# An antibody Fv against a Cro/CI family transcriptional regulator

The surface we are concerned with lay near the N-terminus of a Cro/CI family transcriptional regulator from Burkholderiales. It was made of short helices and their connecting loops, and it offered an exposed arginine, a small hydrophobic patch and a rim of polar groups. The binder covering it was an antibody Fv.

The target sequence: MNGIEKTIAHFKSLSGVARALNLSGYQVVQQWRESGRVPAEYCPKIEELTEGEVRCEELNDRVNWAYLRQTSVASTAVG

The starting heavy and light chains: VH: EVQLVESGGGLIQPGGSLRLSCAASGLTLSKNEMHWVRQAPGKGLEWVSVLSYSGNTYYADSVKGRFTISRNNSKNTLYLQMNSLRAEDTAIYYCARFGYSDLDSWGQGTLVTVSS VL: DIQMTQSPSSVSASVGDRVTITCRASQGFLDSFAWYQQKPGKAPQLLIYAASNLASGVPPRFSGSGSGTDFTLTITSLQPEDFASYYCQQDGSSFPITFGGGTKVEIK

Modelled complex:
């Protein structure tokens, strides 16, 4: 569960993460750091931006990511 | 070794346009947050714009709507498109890489002079 | 927007003098604060990061301190190569980065 720290390191600062994810401010990232979990909606974007260096499983342990990866569908995935 | 080289500065009349370039080596622009900072003759540093890691852009109020930051990843080059130039835009323009909470690599700058 | 008030705007000093430069932010910071040195005709260079850490190659006569809204750069024994302009910088608001107005350190 150190994916949040890896994310901060990748983007160089809390503010760097906030700019990369278009968040309202670095305080959102600080709240994630304190809670130990990134909201599920941001996890795929972090994995994409880091080219897999940070995985969704490292950011949020409340989602069955393994199931989602196994059930992917061609070209029609929405939300 | 990180190197940043600005170009495209020059003398331009008010209302004109210029495009500045910042060629990078020793780093990959698509994996780095990049900034433009300017310095009017005899004055201090003024932040101008940032292109985030993901392509989000932010601008100082003084240039918003007139300047556009962008990059070309295949050329590893950062750009600043400057439109509707004013005399107060006269400055040396630096590109800089955002390091760990700081601007740890700077180019040597390119001079833009806006004058009749 | 966070306004950075840097003082003094200039100081005349002799080699060997102690020089103190301050920056005050209009709001507190939680993310980052840095100092830059700019020699005449050159680009700025990182001097101090994270308020108090010396950048690589920076001699120990430089030090930074402070937190919250008040930050200080100190040169304990001014050398000829230290006559330059110094700028503080913060990042920690919704507006990305702002600089102080600068301090020119000149030979008396």
């Amino acid at each position: 569960m150190n994916g949040i720290e890896k994310t901060i390191a990748h983007f160089k600062s809390l503010s760097g993460v906030a700019r990369a994810l278009n968040l309202s401010g670095y305080q959102v990232v600080q709240q994630w750091r304190e809670s130990g979990r990134v909201p599920a909606e941001y996890c795929p974007k972090i994995e994409e931006l880091t080219e897999g260096e940070v995985r969704c499983e490292e950011l949020n342990d409340r989602v069955n990511w393994a199931y989602l990866r196994q059930t992917s569908v061609a070209s029609t995935a929405v939300g | 070794e990180v190197q940043l080289v600005e170009s495209g500065g020059g003398l331009i009349q008010p209302g004109g346009s210029l495009r500045l370039s910042c060629a990078a080596s020793g780093l990959t622009l698509s994996k780095n947050e990049m900034h433009w900072v300017r310095q009017a003759p005899g004055k201090g540093l003024e932040w101008v714009s940032v292109l985030s890691y993901s392509g989000n852009t932010y601008y100082a109020d003084s240039v918003k709507g007139r300047f556009t930051i962008s990059r070309n990843n295949s050329k590893n080059t950062l750009y600043l498109q400057m439109n509707s130039l004013r005399a107060e835009d006269t400055a040396i323009y630096y590109c800089a890489r955002f390091g760990y909470s700081d601007l740890d690599s700077w180019g040597q700058g390119t001079l833009v002079t806006v004058s009749s | 927007d966070i306004q950075m008030t840097q003082s003094p705007s200039s100081v005349s000093a002799s080699v060997g003098d102690r020089v103190t430069i301050t920056c005050r932010a209009s709001q507190g910071f939680l993310d980052s604060f840095a100092w830059y040195q700019q020699k005449p005709g050159k680009a700025p260079q990182l001097l101090i990061y994270a308020a108090s850490n010396l950048a690589s190659g920076v001699p120990p006569r430089f030090s930074g301190s402070g937190s919250g809204t008040d930050f200080t750069l100190t040169i304990t024994s001014l050398q000829p190569e230290d006559f330059a302009s110094y700028y503080c910088q913060q990042d920690g608001s919704s507006f990305p980065i702002t600089f102080g107005g600068g301090t020119k350190v000149e030979i008396k």

Every structure and every effect on binding here is a prediction model's presumably reasonable guess, and nothing was measured. Numbering runs sequentially along each chain, without an antibody scheme. I will call binder residues heavy or light; all others belong to the target. Each variant was made from the best design so far, the incumbent, and compared with it.

## Heavy CDR2 and the helix beneath it

Let us begin with heavy Asn56→Asp. The asparagine hydrogen-bonded to the backbone of target Arg19 and Ala20. In short, predicted binding went steeply downward.

No reliable pose emerged, so we can only infer the reason. An amide can donate hydrogen bonds to the carbonyls exposed at a helix end, whereas a carboxylate would repel them. The starting design remained the incumbent.

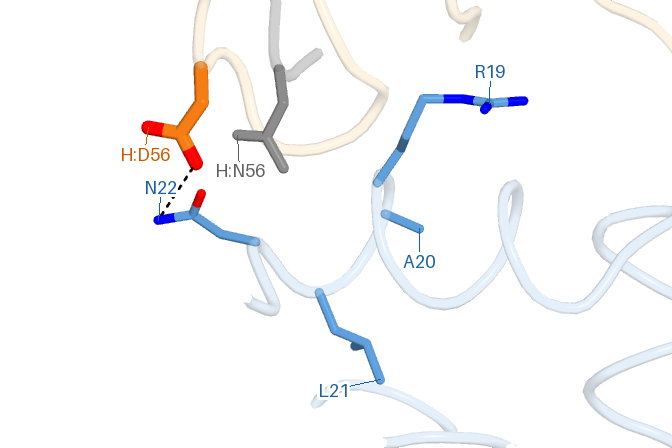
Heavy Asn56→Asp, with the old side chain in gray, the new one in orange, and target Arg19, Ala20, Leu21 and Asn22 in blue. Here and below, any dashes link polar atoms that lie close in one sampled model; a bond that most other predictions lack is treated as absent in the text.

Nearby came heavy Ser54→Gly. The serine hydrogen-bonded to the backbone of target Ala20 and rested against Ala20 and Leu49. With this substitution under evaluation, the result was a tighter predicted binder than the incumbent.

The glycine only grazed those residues, while light Phe95 gained contact with target Gly25. Why might giving up a hydrogen bond help? Perhaps the spot was cramped, or the loop preferred a turn that glycine makes easily. The glycine was carried forward.

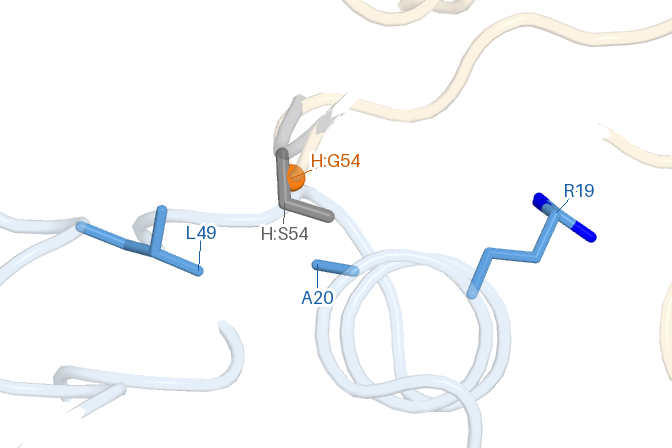
Heavy Ser54→Gly beside target Arg19, Ala20 and Leu49.

The next variant combined heavy Tyr53→Ile, heavy Tyr58→Phe and light Pro96→Gly. Heavy Tyr53 hydrogen-bonded to target His10 and lay against Phe11 and Leu49. Heavy Tyr58 leaned on Arg19 and hydrogen-bonded to its backbone and to Asn22, while the proline had no lasting contact. Once these substitutions were made, the modelled interaction was strengthened.

The isoleucine kept Phe11 and the phenylalanine kept Arg19, so nonpolar contact apparently sufficed without the hydroxyls. The light chain also adjusted: light Leu30 reached target Gln30, and light Ser93 gained hydrogen bonds to Ser15 and Arg19. We cannot divide the credit, and all three substitutions entered the incumbent.

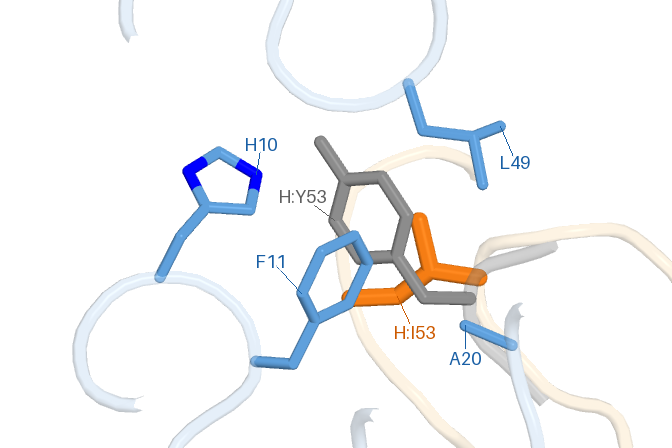
Heavy Tyr53→Ile beside target His10, Phe11, Ala20 and Leu49.

## The heavy chain around target Phe11 and Lys12

Now consider heavy Tyr100→Phe, in CDR3, where the ring lay against target Lys12. This variant's predicted affinity probably stayed level with the incumbent's.

The phenylalanine made the same contact, suggesting that the hydroxyl contributed little. Light Ser93 lost its bonds to Ser15 and Arg19 as other light-chain contacts formed, so that network seemed able to rearrange at little cost. The tyrosine was kept.

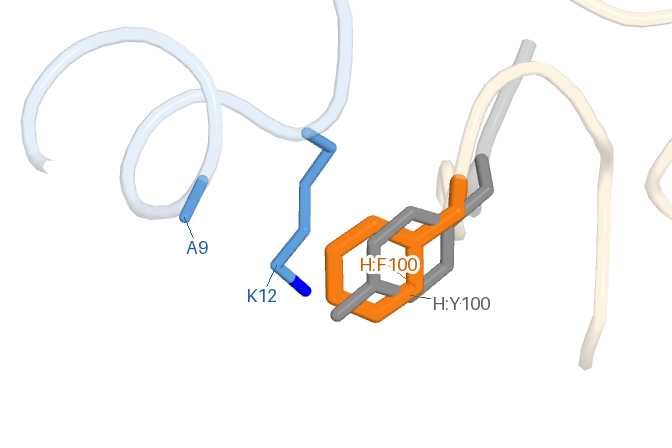
Heavy Tyr100→Phe near target Ala9 and Lys12.

Heavy Ile53→Lys replaced the side chain resting on target Phe11. With the incumbent as the point of comparison, the computed binding outcome was a large loss.

The lysine still touched Phe11 and even hydrogen-bonded to His10. A plausible reading is that holding a charge against a hydrophobic patch cost more than the bond repaid. The isoleucine stayed.

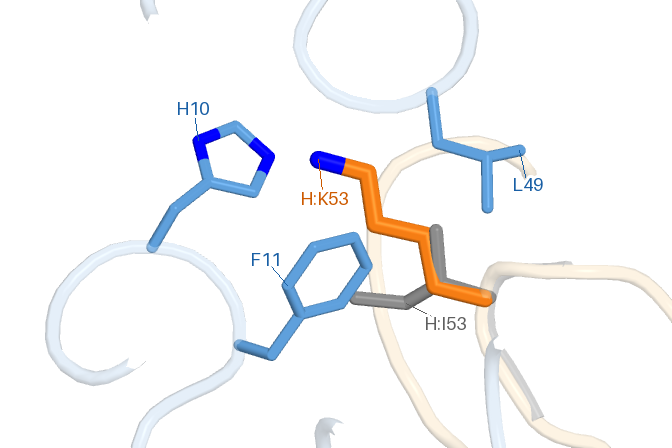
Heavy Ile53→Lys with target His10, Phe11 and Leu49.

Heavy Glu33→Asp, heavy Val50→Met and heavy Phe98→Gly came together. The glutamate lay along target Arg19 and formed a salt bridge with it, the valine also touched Arg19, and the phenylalanine covered Ser13. With these on the binder, predicted affinity decreased sharply, and the incumbent stood.

The aspartate kept the salt bridge but lost the packing. The methionine still met Arg19, and the glycine offered a backbone hydrogen bond to Lys12 in place of the ring's contact. The fit may have loosened at several points, though no single substitution can be blamed.

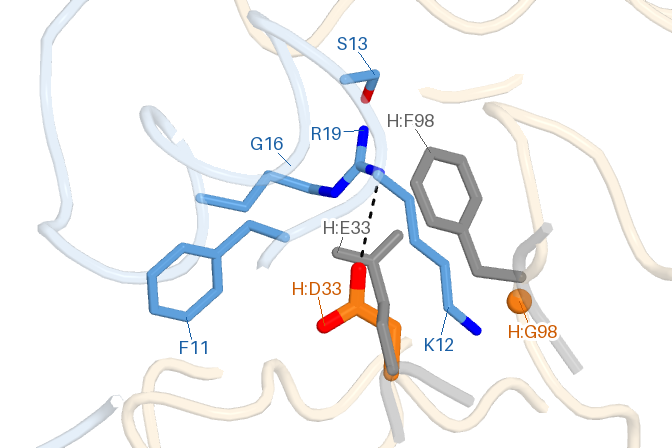
Heavy Phe98→Gly and heavy Glu33→Asp among target Phe11, Lys12, Ser13, Gly16 and Arg19.

Heavy Lys31→Arg was then paired with heavy Tyr100→Phe. The lysine formed a salt bridge with target Glu51, and the tyrosine sat against Lys12. The direction of change in predicted binding was essentially none.

Both contacts survived. Since the phenylalanine had been neutral alone, either positive side chain seemed to serve opposite Glu51. Neither substitution was adopted.

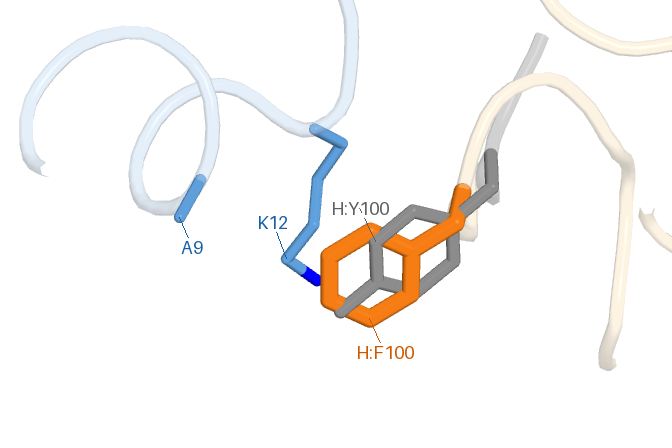
Heavy Tyr100→Phe in the paired variant, with target Ala9 and Lys12.

## Around target Arg19 and Ala20

Take heavy Glu33→Asp, heavy Gly54→Tyr and heavy Tyr100→Trp. The old residues respectively paired with target Arg19, brushed Ala20 and Leu49, and leaned on Lys12. When this trio was evaluated, the result was a far looser predicted binder than the incumbent.

The complex could not be placed with confidence, leaving no new contacts to inspect. A shorter acid and a ring at the glycine position were both plausible burdens, and the tryptophan's share was unknown. The variant was dropped.

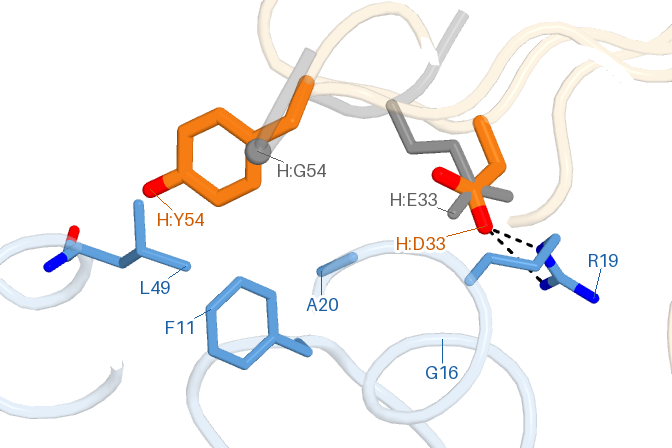
Heavy Gly54→Tyr and heavy Glu33→Asp with target Phe11, Gly16, Arg19, Ala20 and Leu49.

Heavy Gly54→Ser and heavy Phe58→Tyr restored two starting residues. The glycine had skimmed target Ala20 and Leu49, and the phenylalanine had rested on Arg19. Once both were reverted, the predicted interaction was undermined.

The hydrogen bonds returned, from serine to the Ala20 backbone and from tyrosine to Asn22 and the Arg19 backbone. But a hydroxyl must give up water to make such bonds, and it needs room, so they need not bring a net benefit. This agreed with the earlier preference for glycine, although the tyrosine's own effect remained unresolved. The incumbent held.

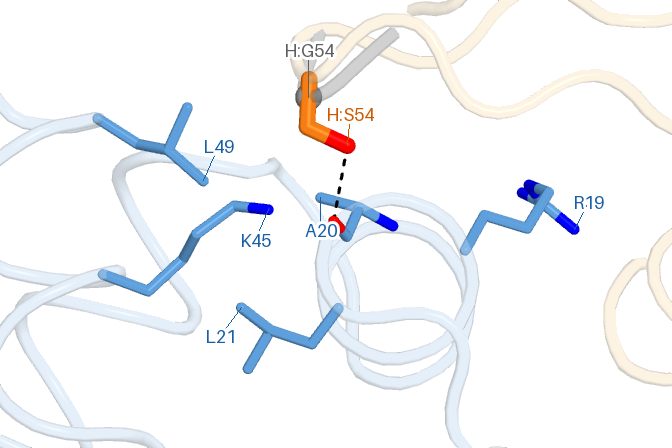
Heavy Gly54→Ser near target Arg19, Ala20, Leu21, Lys45 and Leu49.

## Light CDR3 and the heavy-chain loops

Next were heavy Glu33→Val and light Ser93→Met. The glutamate held its salt bridge to target Arg19. The serine hydrogen-bonded to Ser15, to the Tyr26 backbone and, through its own backbone, to Arg19. This variant's predicted affinity probably sank far below the incumbent's.

There was no dependable pose. Valine cannot balance an arginine's charge, and methionine lacks serine's hydroxyl, so either could have contributed. Neither was kept.

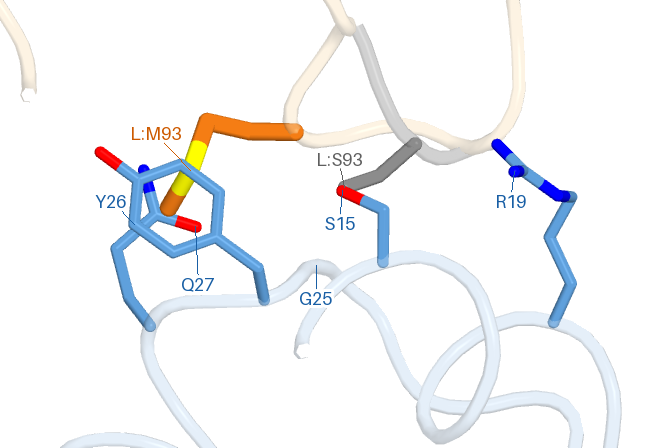
Light Ser93→Met, with the variant laid onto the earlier design's pose, near target Ser15, Arg19, Gly25, Tyr26 and Gln27.

Another variant joined heavy Tyr100→Phe, light Asp31→Leu and light Ser93→Gly. The tyrosine touched target Lys12, the aspartate by now had no persistent partner, and the serine bonded to Ser15, Arg19 and Tyr26. Against the incumbent, the expected binding outcome was a severe loss.

The phenylalanine retained Lys12, the leucine found no stable contact, and the glycine kept only the backbone bond to Arg19. Because the heavy substitution had been neutral alone, suspicion fell on the light pair, which removed polar groups and may have loosened a loop. The incumbent was unchanged.

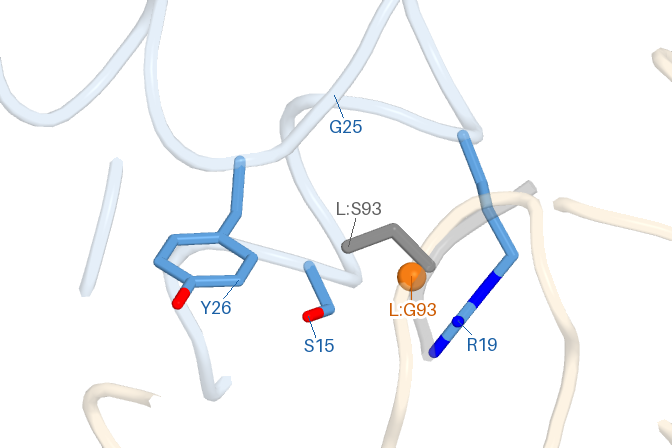
Light Ser93→Gly beside target Ser15, Arg19, Gly25 and Tyr26.

Heavy Gly54→Tyr then appeared alone, where the glycine just reached target Ala20 and Leu49. With this substitution on the binder, computed affinity decreased greatly relative to the incumbent.

The ring did lie against Leu49, but contacts changed as far away as the light chain, where light Leu30 let go of target Gln30. Accommodating the ring probably nudged the whole Fv out of position. The glycine stayed.

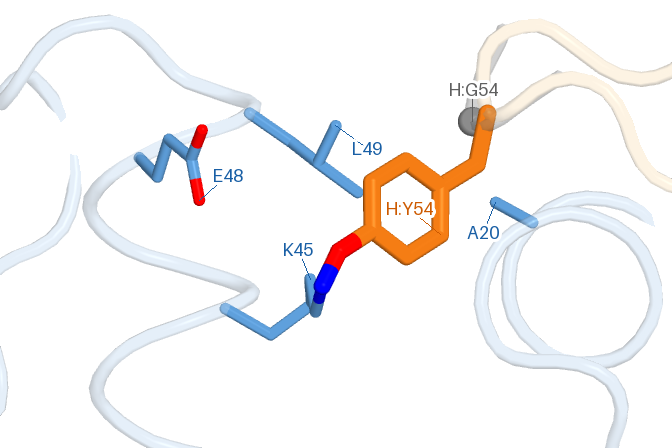
Heavy Gly54→Tyr among target Ala20, Lys45, Glu48 and Leu49.

Now take heavy Phe58→Asp, heavy Ser101→His and light Ser93→His. The phenylalanine covered target Arg19, the heavy serine grazed Ser13, and the light serine bonded to Ser15, Arg19 and Tyr26. In summary, predicted binding moved downward.

None of the new residues held a stable contact. Light Asp31 settled against Ser15 and Tyr26, but such gains apparently did not make up for the lost ring and hydrogen bonds. The variant was set aside.

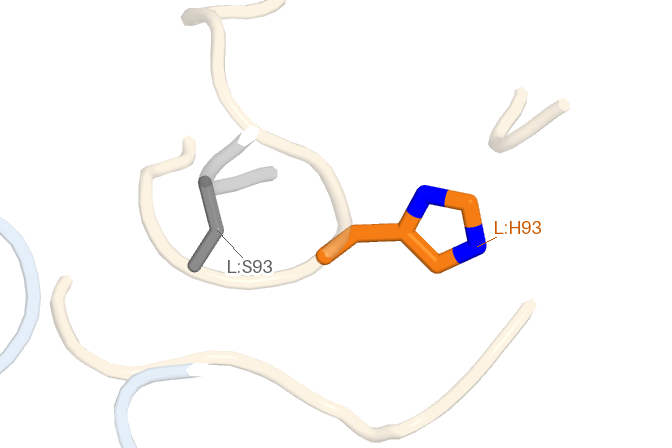
Light Ser93→His, with the old binder laid onto the new pose and no target residue close enough to be drawn.

Heavy Ser52→Gly, heavy Gly99→Leu and light Ser93→Asp followed. Heavy Ser52 touched target Arg19, heavy Gly99 scarcely reached Lys12, and light Ser93 had the same polar partners as before. On evaluation, the resulting binder was predicted to be much looser than the incumbent.

The leucine made contact with Lys12, but both the new glycine and the aspartate were disengaged. Losing support around Arg19 from both chains may have outweighed the added packing. Nothing was carried forward.

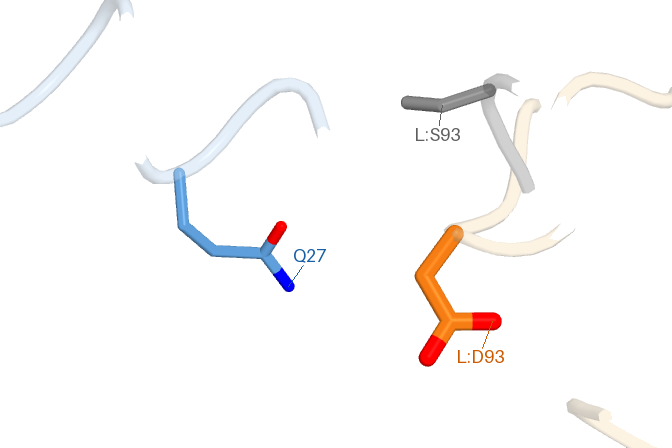
Light Ser93→Asp near target Gln27, with the old binder laid onto the new pose.

## The arginine pocket and its rim

Heavy Glu33→Gly came with heavy Val50→Trp and heavy Tyr100→Trp. The glutamate and valine both met target Arg19, and the tyrosine met Lys12. Once these substitutions were made, the modelled interaction was badly undermined.

No trustworthy pose was found. Removing an acidic partner of the arginine while crowding its pocket with an indole is a likely explanation, though the effects could not be separated. The incumbent remained.

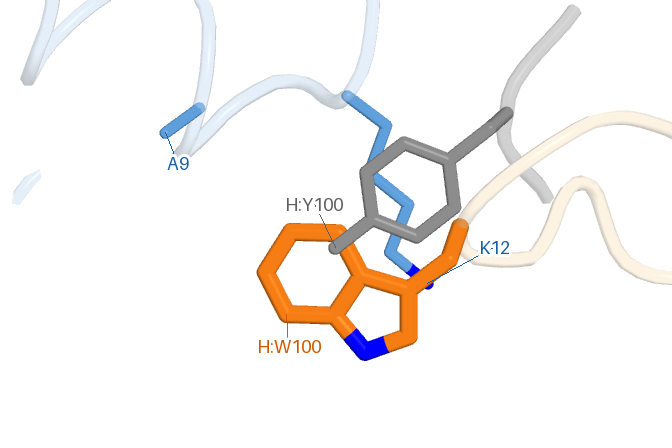
Heavy Tyr100→Trp near target Ala9 and Lys12, with the variant laid onto the earlier design's pose.

Heavy Ser52→Ala came with light Asp31→Asn. The serine lay against target Arg19, and the aspartate had no regular partner. This variant's predicted affinity probably rose above the incumbent's.

The alanine kept the Arg19 contact that glycine had lacked, and the asparagine hydrogen-bonded to Ser15 as light Ser93 released it. Light Leu30 gained a backbone hydrogen bond to Tyr26, and light Asp91 bonded to Ser13. A methyl beside the arginine, a neutral amide at the rim, or both may have helped. The pair entered the incumbent.

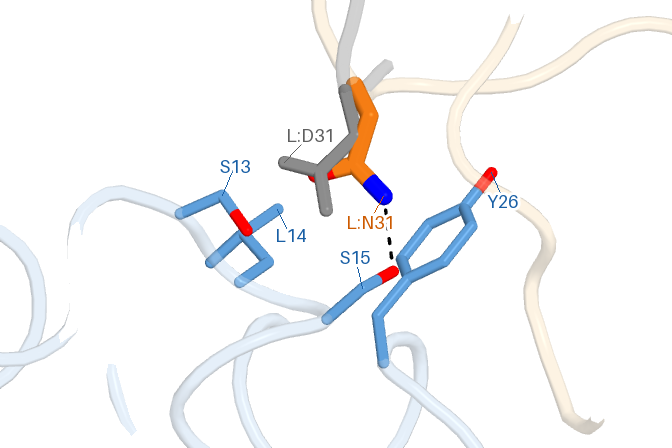
Light Asp31→Asn beside target Ser13, Leu14, Ser15 and Tyr26.

Heavy Phe58→Glu put an acid in place of the ring resting on target Arg19. Compared with the new incumbent, the predicted binding outcome was a loss.

You might have expected a salt bridge, but the glutamate made no sustained contact, just as aspartate had made none here. This position seemed suited to giving the arginine a flat surface to lie against. The phenylalanine was retained.

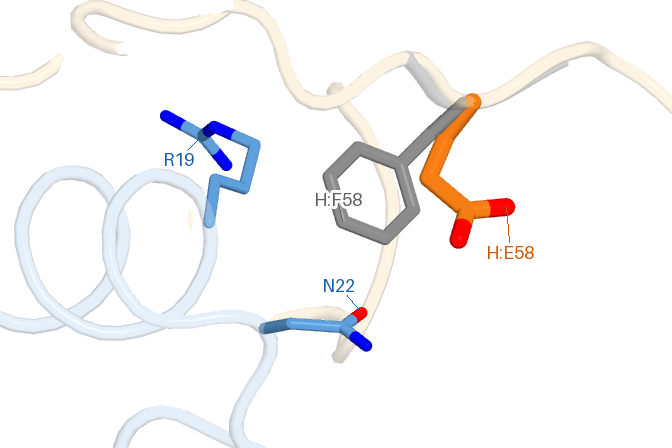
Heavy Phe58→Glu with target Arg19 and Asn22.

Heavy Gly54→Asp changed a residue that now only brushed target Leu49. With it on the binder, expected affinity decreased steeply relative to the incumbent.

The aspartate pressed against Ala20 and Leu49, while light Leu30 lost Tyr26 and light Asn31 lost Ser15. As with serine and tyrosine, there was probably too little room, and here a charge also faced nonpolar neighbours. The glycine stayed.

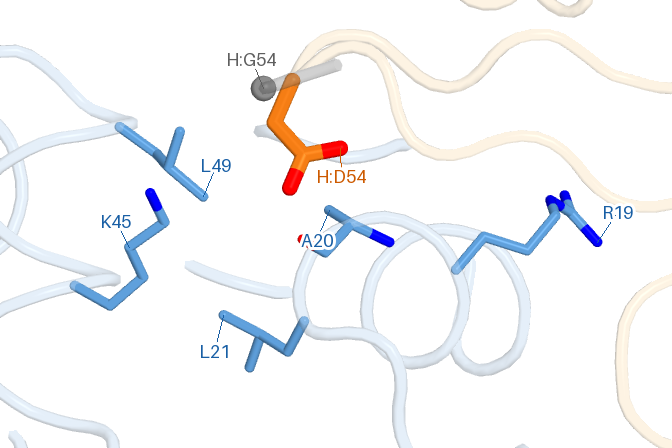
Heavy Gly54→Asp near target Arg19, Ala20, Leu21, Lys45 and Leu49.

## The whole interface

The best design overall carried heavy Ser52→Ala, Tyr53→Ile, Ser54→Gly and Tyr58→Phe, together with light Asp31→Asn and Pro96→Gly. It was predicted to bind far better than the start, through a confidently modelled interface.

Its sequence: VH: EVQLVESGGGLIQPGGSLRLSCAASGLTLSKNEMHWVRQAPGKGLEWVSVLAIGGNTFYADSVKGRFTISRNNSKNTLYLQMNSLRAEDTAIYYCARFGYSDLDSWGQGTLVTVSS VL: DIQMTQSPSSVSASVGDRVTITCRASQGFLNSFAWYQQKPGKAPQLLIYAASNLASGVPPRFSGSGSGTDFTLTITSLQPEDFASYYCQQDGSSFGITFGGGTKVEIK

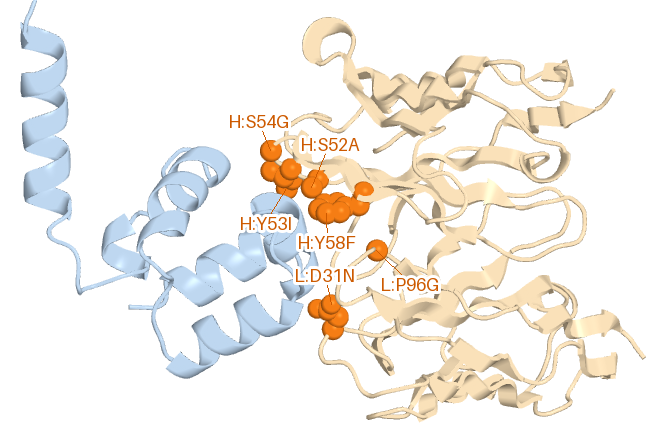
The whole final complex, with the target in pale blue, the binder in pale orange and the side chains that differ from the start as orange spheres.

So what did this target want from a binder? The predictions favored enclosing target Arg19, with acids at heavy Glu33 and light Asp91, compact nonpolar side chains at heavy Val50 and heavy Ala52, and an aromatic ring at heavy Phe58. Alongside, they favored an amide at heavy Asn56 for the helix backbone, a hydrophobic residue at heavy Ile53 for Phe11, and no side chain at heavy Gly54.

At the edges, lysine or arginine served at heavy position 31 opposite target Glu51, and tyrosine or phenylalanine at heavy position 100 against Lys12. The favored design also laid heavy Phe98 over Lys12 and Ser13, set light Leu30 against Leu14, Tyr26 and Gln30, and offered Ser15 the neutral amide of light Asn31.

The predictions argued against acids at heavy positions 56 and 58, lysine at heavy position 53, and every side chain tried at heavy position 54. Variants replacing heavy Glu33 or light Ser93 always fared worse, though neither was changed alone. Overall, the predictions favored a close, uncrowded fit around the arginine and its helix, even at the price of hydrogen bonds.